The target is a bacterial metal-dependent hydrolase: MTAWRDKDEFKARVLEWADKLGVKAHSLSVRPMRRKWASCSTAGNLSFNSELLDLNRELGDYVIVHELLHFHAPNHGKLWKSLMRAHLGDYEVQADRLPVLGESTTPGQPPPKKHPNRSAS

The starting binder is a nanobody: DVQLVESGGGLVQAGGSLRLSCAASGFTFSDYVMYWGRQAPGKGREWVSFINQKGNYTAYASSVKGRFTISRDNAKNTLYLQMNNLKPEDTALYYCAKAPNGGDSGDDASWGQGTQVTVSS

The two are predicted to dock like this:
């Protein structure tokens, strides 16, 4: 498996996974992002870091499924972990291989939601 | 109101088979991802199987993969679980669940009352 050809191929894979997982996002973009591999707004707007195009497909799939499964399991609890393992197998190997973009969050995951006053900090 | 009614449970010897059904009403069944869960006495709930809206993608917990088959009939608003090669460890209350709508964060999961499966050695 080689790197991704372009944004359109990556978006098609996101839509393929979304169809499998029964998830409908409001919008989908692939764009430069400084501190995150992916994000999802409360309105269902998905963004993926365009730097994912330079990574292998297993890492791309890990980030895609990670974000999409939050529509079914919003935290990283037992249900989310069970679904990740069922869909991707030993996904923790991919989590460990994902490059670090910064020190603020776990790679491939959105920041944990915090109390509004605390998240403003 | 959402209703999920499970049936088909019972007492079976190890190595045997059962087919569970889940009759759904009060929502557009074909619009939702469905899954099976189970709860053994004194244990927490365990996710068992996943099926998307079209029925063309399924996933299983490792403990049941290769033995259980999830399916759906959207024309009959019915979800199924074929359980083969049953083991005493499969003894549990089995329930179906309507997953939240993927793009609607305000739509919570709904569960049925469950059907008891007891596997004797």
């Amino acid at each position: 498996m080689t790197a991704w050809r372009d944004k359109d191929e990556f978006k098609a894979r996101v839509l393929e996974w979304a169809d499998k997982l029964g998830v409908k996002a409001h919008s989908l973009s692939v764009r430069p992002m400084r501190r995150k591999w992916a994000s999802c707004s409360t309105a269902g707007n998905l963004s993926f870091n365009s730097e994912l195009l330079d990574l292998n497909r297993e890492l791309g799939d890990y980030v895609i499924v990670h974000e999409l499964l939050h529509f079914h399991a919003p935290n990283h609890g037992k249900l989310w972990k069970s679904l990740m393992r069922a869909h991707l197998g030993d996904y923790e190997v991919q989590a460990d291989r994902l490059p670090v973009l910064g020190e603020s969050t776990t790679p491939g995951q959105p920041p944990p939601k915090k109390h509004p006053n605390r998240s403003a900090s | 109101d959402v209703q999920l009614v499970e049936s088909g449970g019972g007492l079976v010897q190890a190595g045997g088979s059962l087919r569970l059904s889940c009759a759904a009403s009060g929502f557009t069944f074909s619009d939702y991802v469905m899954y099976w869960g189970r709860q053994a006495p004194g244990k927490g709930r365990e996710w068992v199987s996943f099926i998307n809206q079209k029925g063309n993608y399924t996933a299983y917990a490792s403990s049941v993969k290769g033995r259980f088959t999830i399916s759906r009939d959207n024309a009959k608003n019915t979800l199924y679980l074929q359980m083969n090669n049953l083991k005493p460890e499969d003894t549990a209350l089995y329930y179906c669940a309507k997953a939240p709508n993927g793009g609607d964060s305000g739509d919570d999961a709904s569960w049925g009352q469950g059907t008891q499966v007891t596997v004797s050695s």

The site lies mainly on two target helices and their adjoining loops. The nanobody's CDR2 meets target D19 through G22 and target H87, while its framework residue W47 rests against target L79, S82, L83 and A86. CDR1 and CDR3 add further contacts.

Each chain is numbered sequentially, without an antibody numbering scheme, and residues belong to the binder unless marked as the target's. Every structure here is computed, and every binding outcome is inferred from those models rather than measured. Each mutant is built from and compared with the incumbent, the best design so far.

## Mutant 1: N52→D/Y57→T

Both edits fall in CDR2. N52 hydrogen-bonds to the backbone of target D19 and K20, while Y57 lies against target K20 and H87 and hydrogen-bonds to the latter. Predicted binding is far weaker, and no reliable pose emerges. Aspartate cannot donate hydrogen bonds as asparagine does, and threonine lacks tyrosine's reach, so either edit could be responsible.

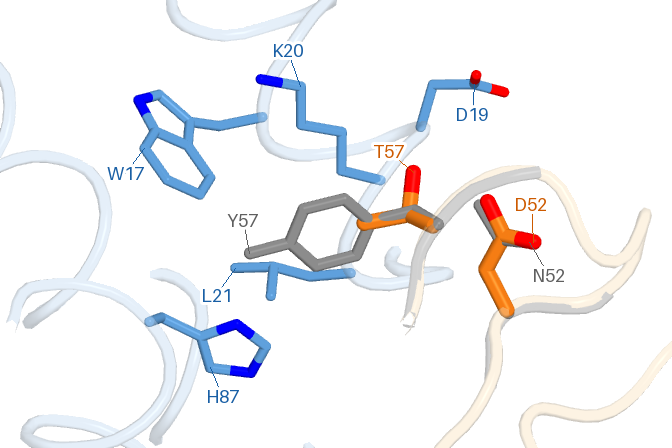
N52→D/Y57→T is overlaid on the incumbent's pose, with old side chains gray, new ones orange, and target residues, including D19, K20 and H87, blue. Here and below, any dashes link polar atoms that lie close in one sampled model; the text goes by what most predictions agree on, which may be fewer bonds.

## Mutant 2: N52→Y/G103→Q

N52 sits against target K20, and G103 in CDR3 shares a backbone hydrogen bond with target K24. The mutant scores far below the incumbent and cannot be placed with confidence. Tyrosine may not fit where the small amide bonds to the target, and losing glycine may restrict the loop.

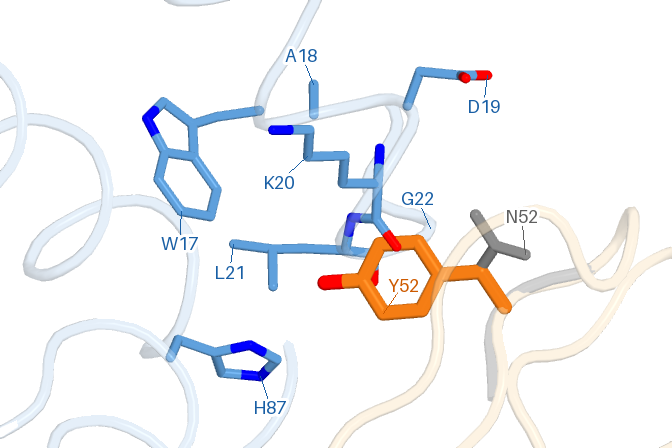
N52→Y is superimposed on the incumbent's pose beside target D19, K20 and L21.

## Mutant 3: N52→K/Q53→S

These neighboring amides both bond to the target backbone, N52 at target D19 and K20, and Q53 at target G22. Predicted affinity falls sharply, leaving no dependable pose. Replacing both probably disrupts a row of hydrogen bonds that depend on side-chain length and direction.

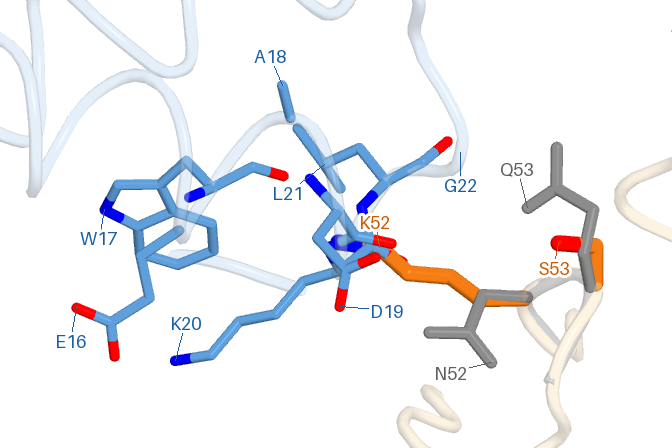
N52→K/Q53→S is laid onto the incumbent's pose along target D19 through G22.

## Mutant 4: Y57→H

Y57 supplies a ring against target K20 and H87, plus a hydrogen bond to that histidine. The mutant ranks higher, and Y57→H is carried forward. H57 keeps the same contacts, while Y35 gains a hydrogen bond to target H72 and A59 settles against target H87. The smaller ring plausibly lets the surrounding surface seat more closely.

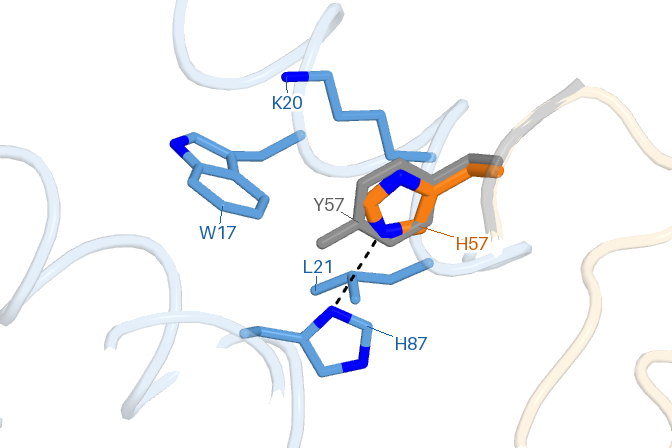
Y57→H is shown with target W17, K20, L21 and H87.

## Mutant 5: Q53→N/H57→Y

Q53 touches target G22 and bonds to its backbone, and H57 contacts target K20 and H87. Predicted binding is much weaker. N53 only grazes target G22, and although Y57 retains the local contacts, Y35 loses its bond to target H72. Asparagine, one methylene shorter than glutamine, may fail to reach, but the restored tyrosine could also contribute.

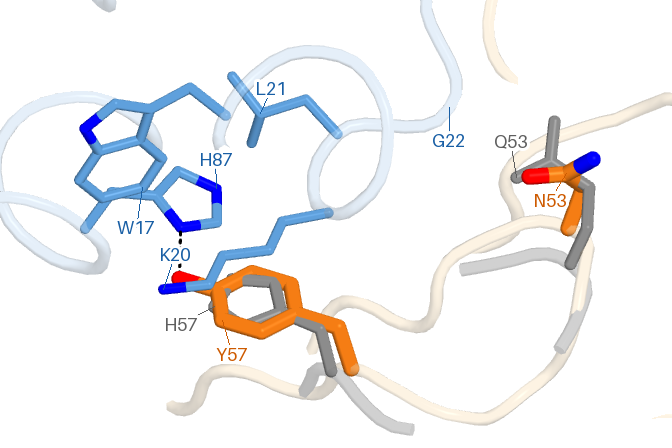
Q53→N/H57→Y appears beside target K20, G22 and H87.

## Mutant 6: F50→R

In the incumbent, F50 of CDR2 nestles against target L21, H72 and H87. Arginine here ranks far lower and yields no trustworthy pose. The likely cost is putting a flexible, charged group, which needs water or a polar partner, where a nonpolar ring fitted.

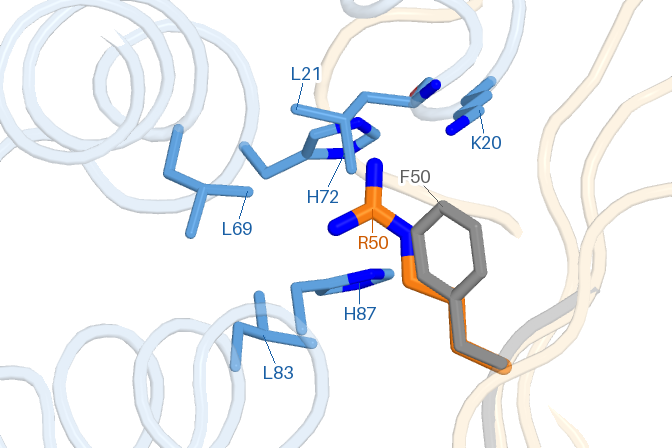
F50→R is overlaid on the incumbent's pose among target L21, H72, L83 and H87.

## Mutant 7: Q53→S

This edit shortens the side chain that bonds to the backbone of target G22. Predicted affinity falls steeply. S53 makes no lasting target contact, and N52 stops packing against target K20. As asparagine also falls short, glutamine's length appears to matter, with polarity alone being insufficient.

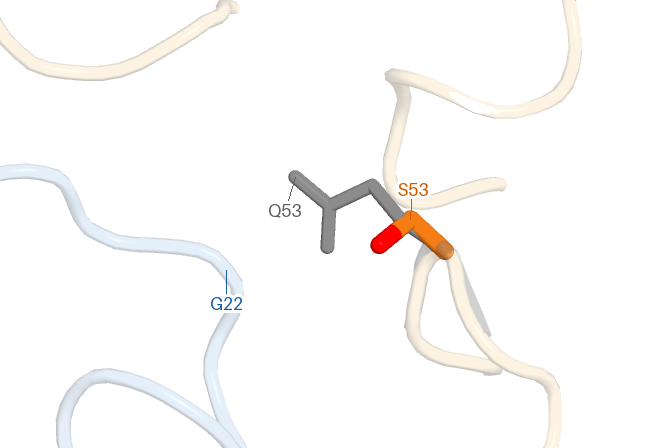
Q53→S is shown opposite target G22.

## Mutant 8: F50→Y/N56→L

F50 contacts target L21, H72 and H87, whereas N56, also in CDR2, merely brushes target D19. The pair scores far below the incumbent, without a credible pose. Tyrosine's hydroxyl may be hard to accommodate beside the target leucine, though its effect cannot be separated from that of N56→L.

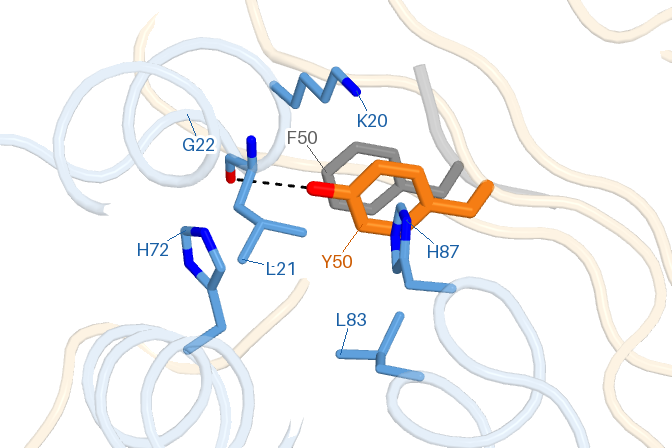
F50→Y is shown among target L21, H72, L83 and H87.

## Mutant 9: H57→Y/P100→K

H57 lies against target K20 and H87, and P100 in CDR3 skims target F71 and H72. Predicted binding is far weaker. K100 gains a hydrogen bond from its backbone to target H72, and Y57 keeps the local contacts. However, Y35 loses its bond to target H72 and A59 its packing against target H87. Undoing these gains from mutant 4 may outweigh the new bond.

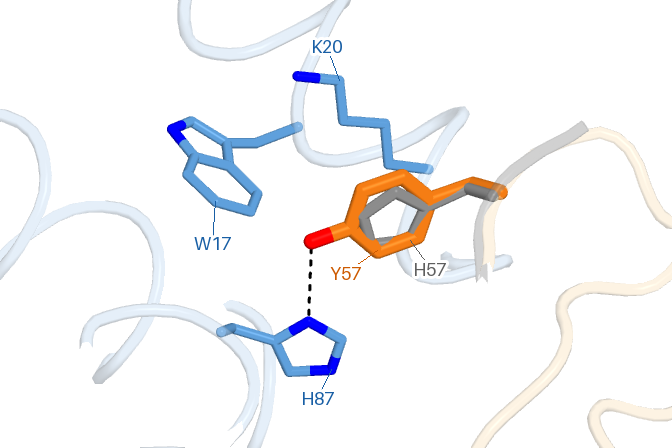
H57→Y appears with target W17, K20 and H87.

## Mutant 10: H57→Y/A99→L

The same reversion beside target K20 and H87 now accompanies an edit at A99, a CDR3 residue that hardly reaches target H72. This mutant ranks lower than the incumbent. L99 packs against target H72, and the backbones of P100 and N101 bond to target H72 and K24, respectively. Y57 holds its partners, but the same Y35 and A59 contacts disappear. Closer CDR3 contact may explain why the loss is milder than in mutant 9.

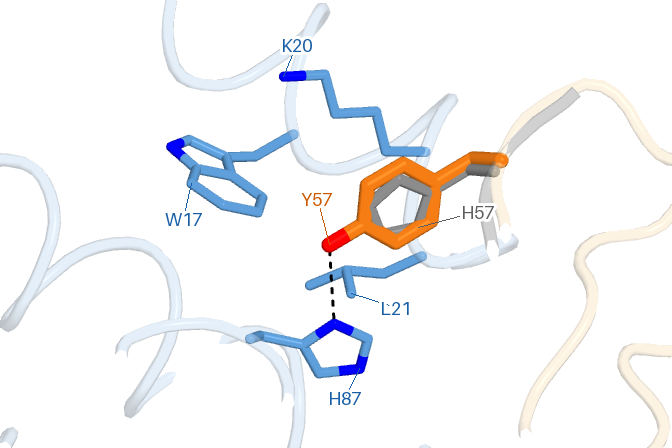
H57→Y is drawn beside target K20, L21 and H87.

## Mutant 11: P100→S/G103→H

Within CDR3, P100 only grazes target F71 and H72, and G103 has no persistent contact in the incumbent. Predicted affinity rises, so both edits join H57 in a new incumbent.

S100 hydrogen-bonds to the backbone of target F71 and, through its own backbone, to target H72. H103 packs against target F71, with which G102 now shares a backbone hydrogen bond. Y35 trades its bond to target H72 for packing against target L79, and F50 reaches target L83. Serine offers hydrogen-bond donors that proline lacks, and histidine offers a ring to an aromatic neighbor. Together they probably anchor the loop, although neither can be credited alone.

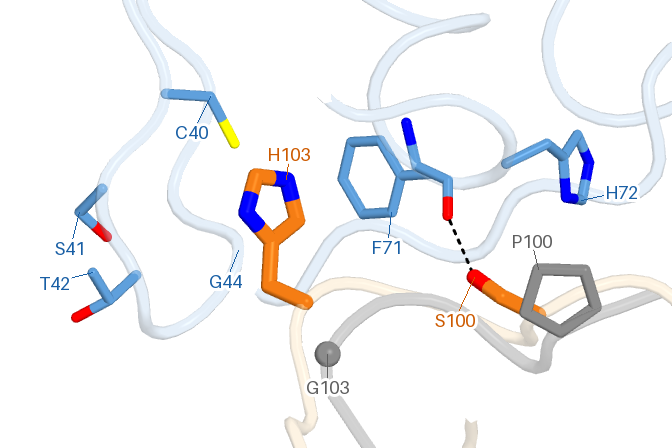
P100→S/G103→H is shown with target T42, G44, F71 and H72.

## Mutant 12: V33→S/N52→R

V33 in CDR1 rests against target G22 and H72, and N52 bonds to the backbone of target D19 and K20. The mutant scores far below the incumbent and has no reliable pose. Serine removes nonpolar surface, while arginine, like the other replacements at 52, probably cannot reproduce asparagine's bonding geometry.

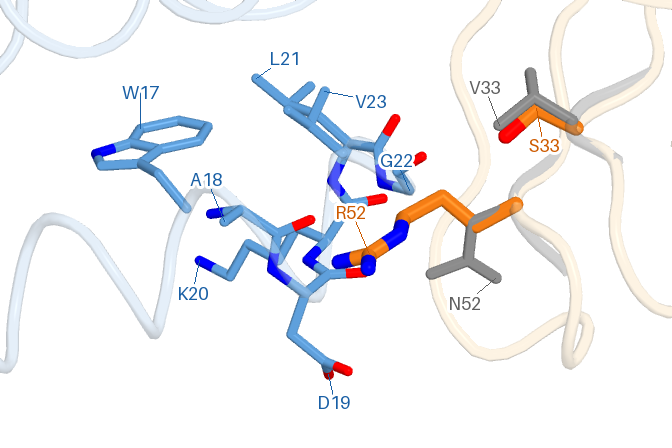
V33→S/N52→R is superimposed on the incumbent's pose near target D19, K20 and G22.

## Mutant 13: F50→K

F50 now sits against target L21, L83 and H87. With lysine, predicted binding is much weaker and the placement uncertain. The result echoes arginine and suggests that this leucine-lined patch is a poor home for a positive charge.

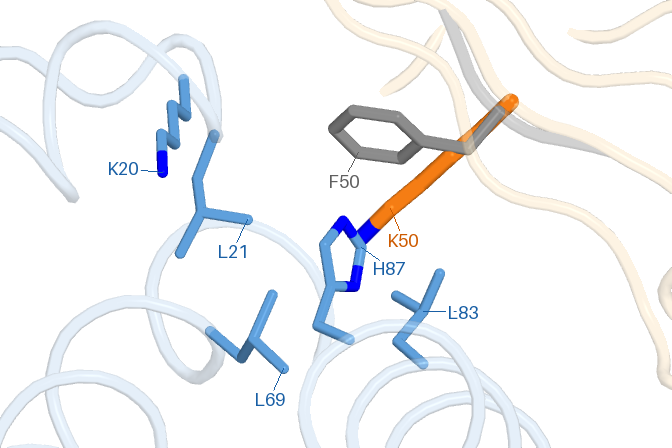
F50→K is laid onto the incumbent's pose among target L21, L83 and H87.

## Mutant 14: A59→M

A59 in CDR2, with just a methyl side chain, lies against target H87. Methionine ranks far lower, and no convincing pose is found. The surfaces may approach too closely here to admit a long side chain.

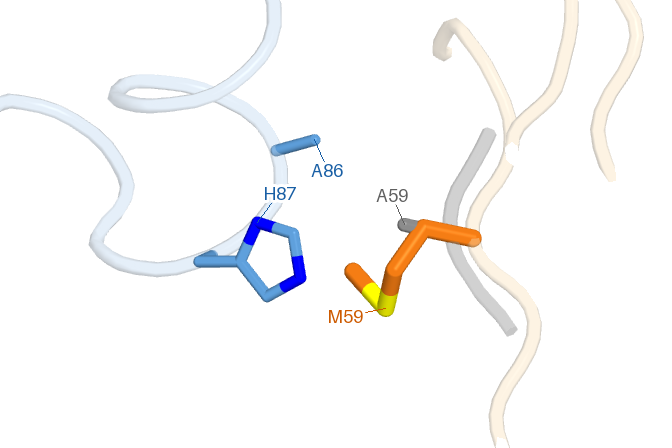
A59→M appears beside target A86 and H87.

## Mutant 15: H57→Y

H57, in contact with target K20 and H87, reverts on its own this time. Predicted affinity falls sharply. Y57 makes the same kinds of contact, but A59 no longer packs against target H87. This isolates the preference for histidine, possibly because its compact ring leaves more room for neighbors.

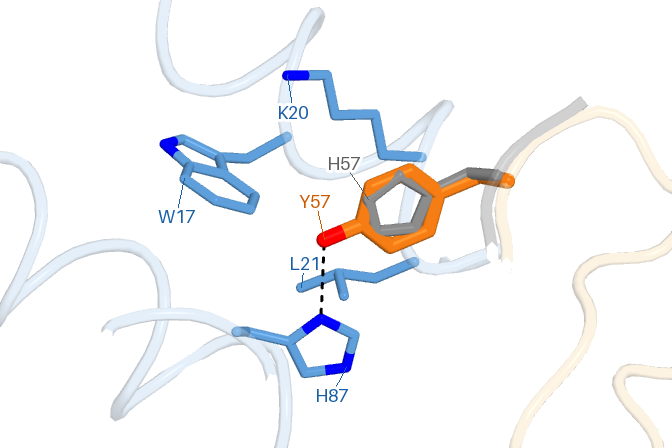
H57→Y is shown next to target W17, K20 and H87.

## Mutant 16: K54→H/H57→Q

K54 in CDR2 forms a salt bridge with target D19, and H57 presents its ring to target K20 and H87. The mutant scores far below the incumbent, with no dependable pose. Histidine is shorter than lysine and mostly neutral, and glutamine has no ring, so lost charge pairing, lost packing or both may be the cause.

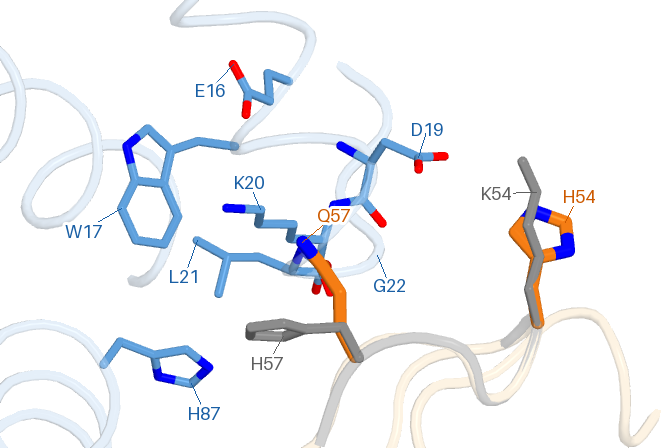
K54→H/H57→Q is overlaid on the incumbent's pose near target D19, K20 and H87.

## Mutant 17: H57→Y/H103→G

Two starting residues return, replacing H57 against target K20 and H87, and H103 against target F71. Predicted binding is far weaker. Y57 keeps its partners, but G103 only brushes target T42 and F71. S100 loses its bond to target F71, F50 its packing against target L83, and framework R45 its backbone bond to target K78. Removing the ring at 103 may loosen CDR3, but H57→Y alone already causes a large loss.

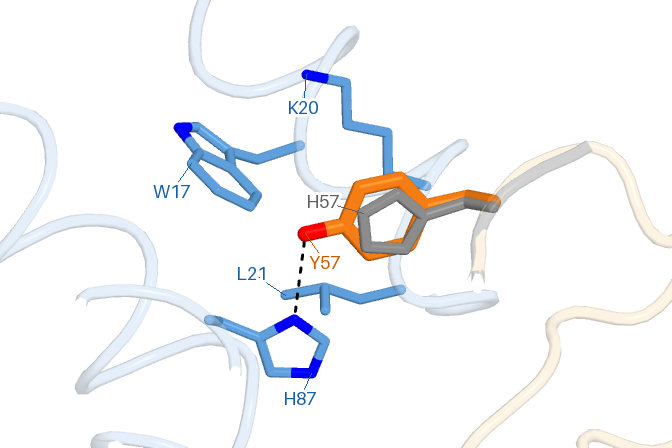
H57→Y is drawn with target W17, K20, L21 and H87.

## What the target favors

The best design is mutant 11, which carries Y57→H/P100→S/G103→H and ranks far higher than the start, with a moderately confident predicted interface.

Its sequence is: DVQLVESGGGLVQAGGSLRLSCAASGFTFSDYVMYWGRQAPGKGREWVSFINQKGNHTAYASSVKGRFTISRDNAKNTLYLQMNNLKPEDTALYYCAKASNGHDSGDDASWGQGTQVTVSS

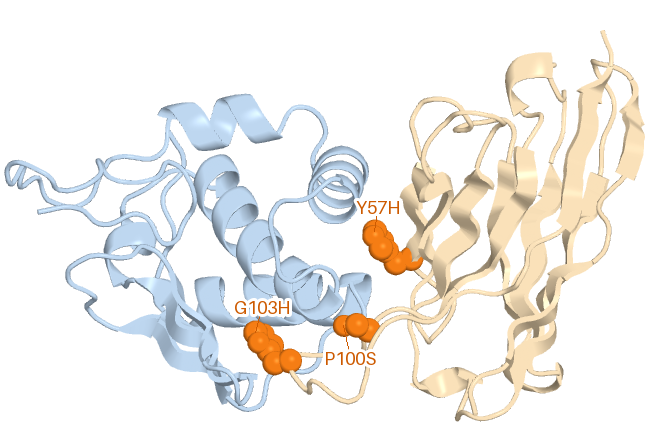
The whole final complex shows the target in pale blue and the binder in pale orange, with the Y57→H/P100→S/G103→H side chains as orange spheres.

Along target D19 through G22, the predictions favor precisely sized polar side chains: asparagine at 52 and glutamine at 53 to bond with the backbone, and lysine at 54 to pair with target D19. The evidence is cleanest for Q53, since the other two change only alongside other edits.

Over target L21, L79 and L83, the models place the aromatic rings of F50, W47 and Y35, with V33 adding nonpolar contact nearby. Of these, only F50 is tested alone. Beside target H87, the predictions favor compact residues, histidine at 57 and alanine at 59. At target F71 and H72, they favor a small hydrogen-bonding residue at 100 together with a ring at 103.

The predictions argue against positive charge at 50, a shorter side chain at 53, tyrosine at 57 and bulk at 59, and every mutant that replaces N52 ranks far lower. They reward new CDR3 contacts when the close fit of CDR2 is preserved.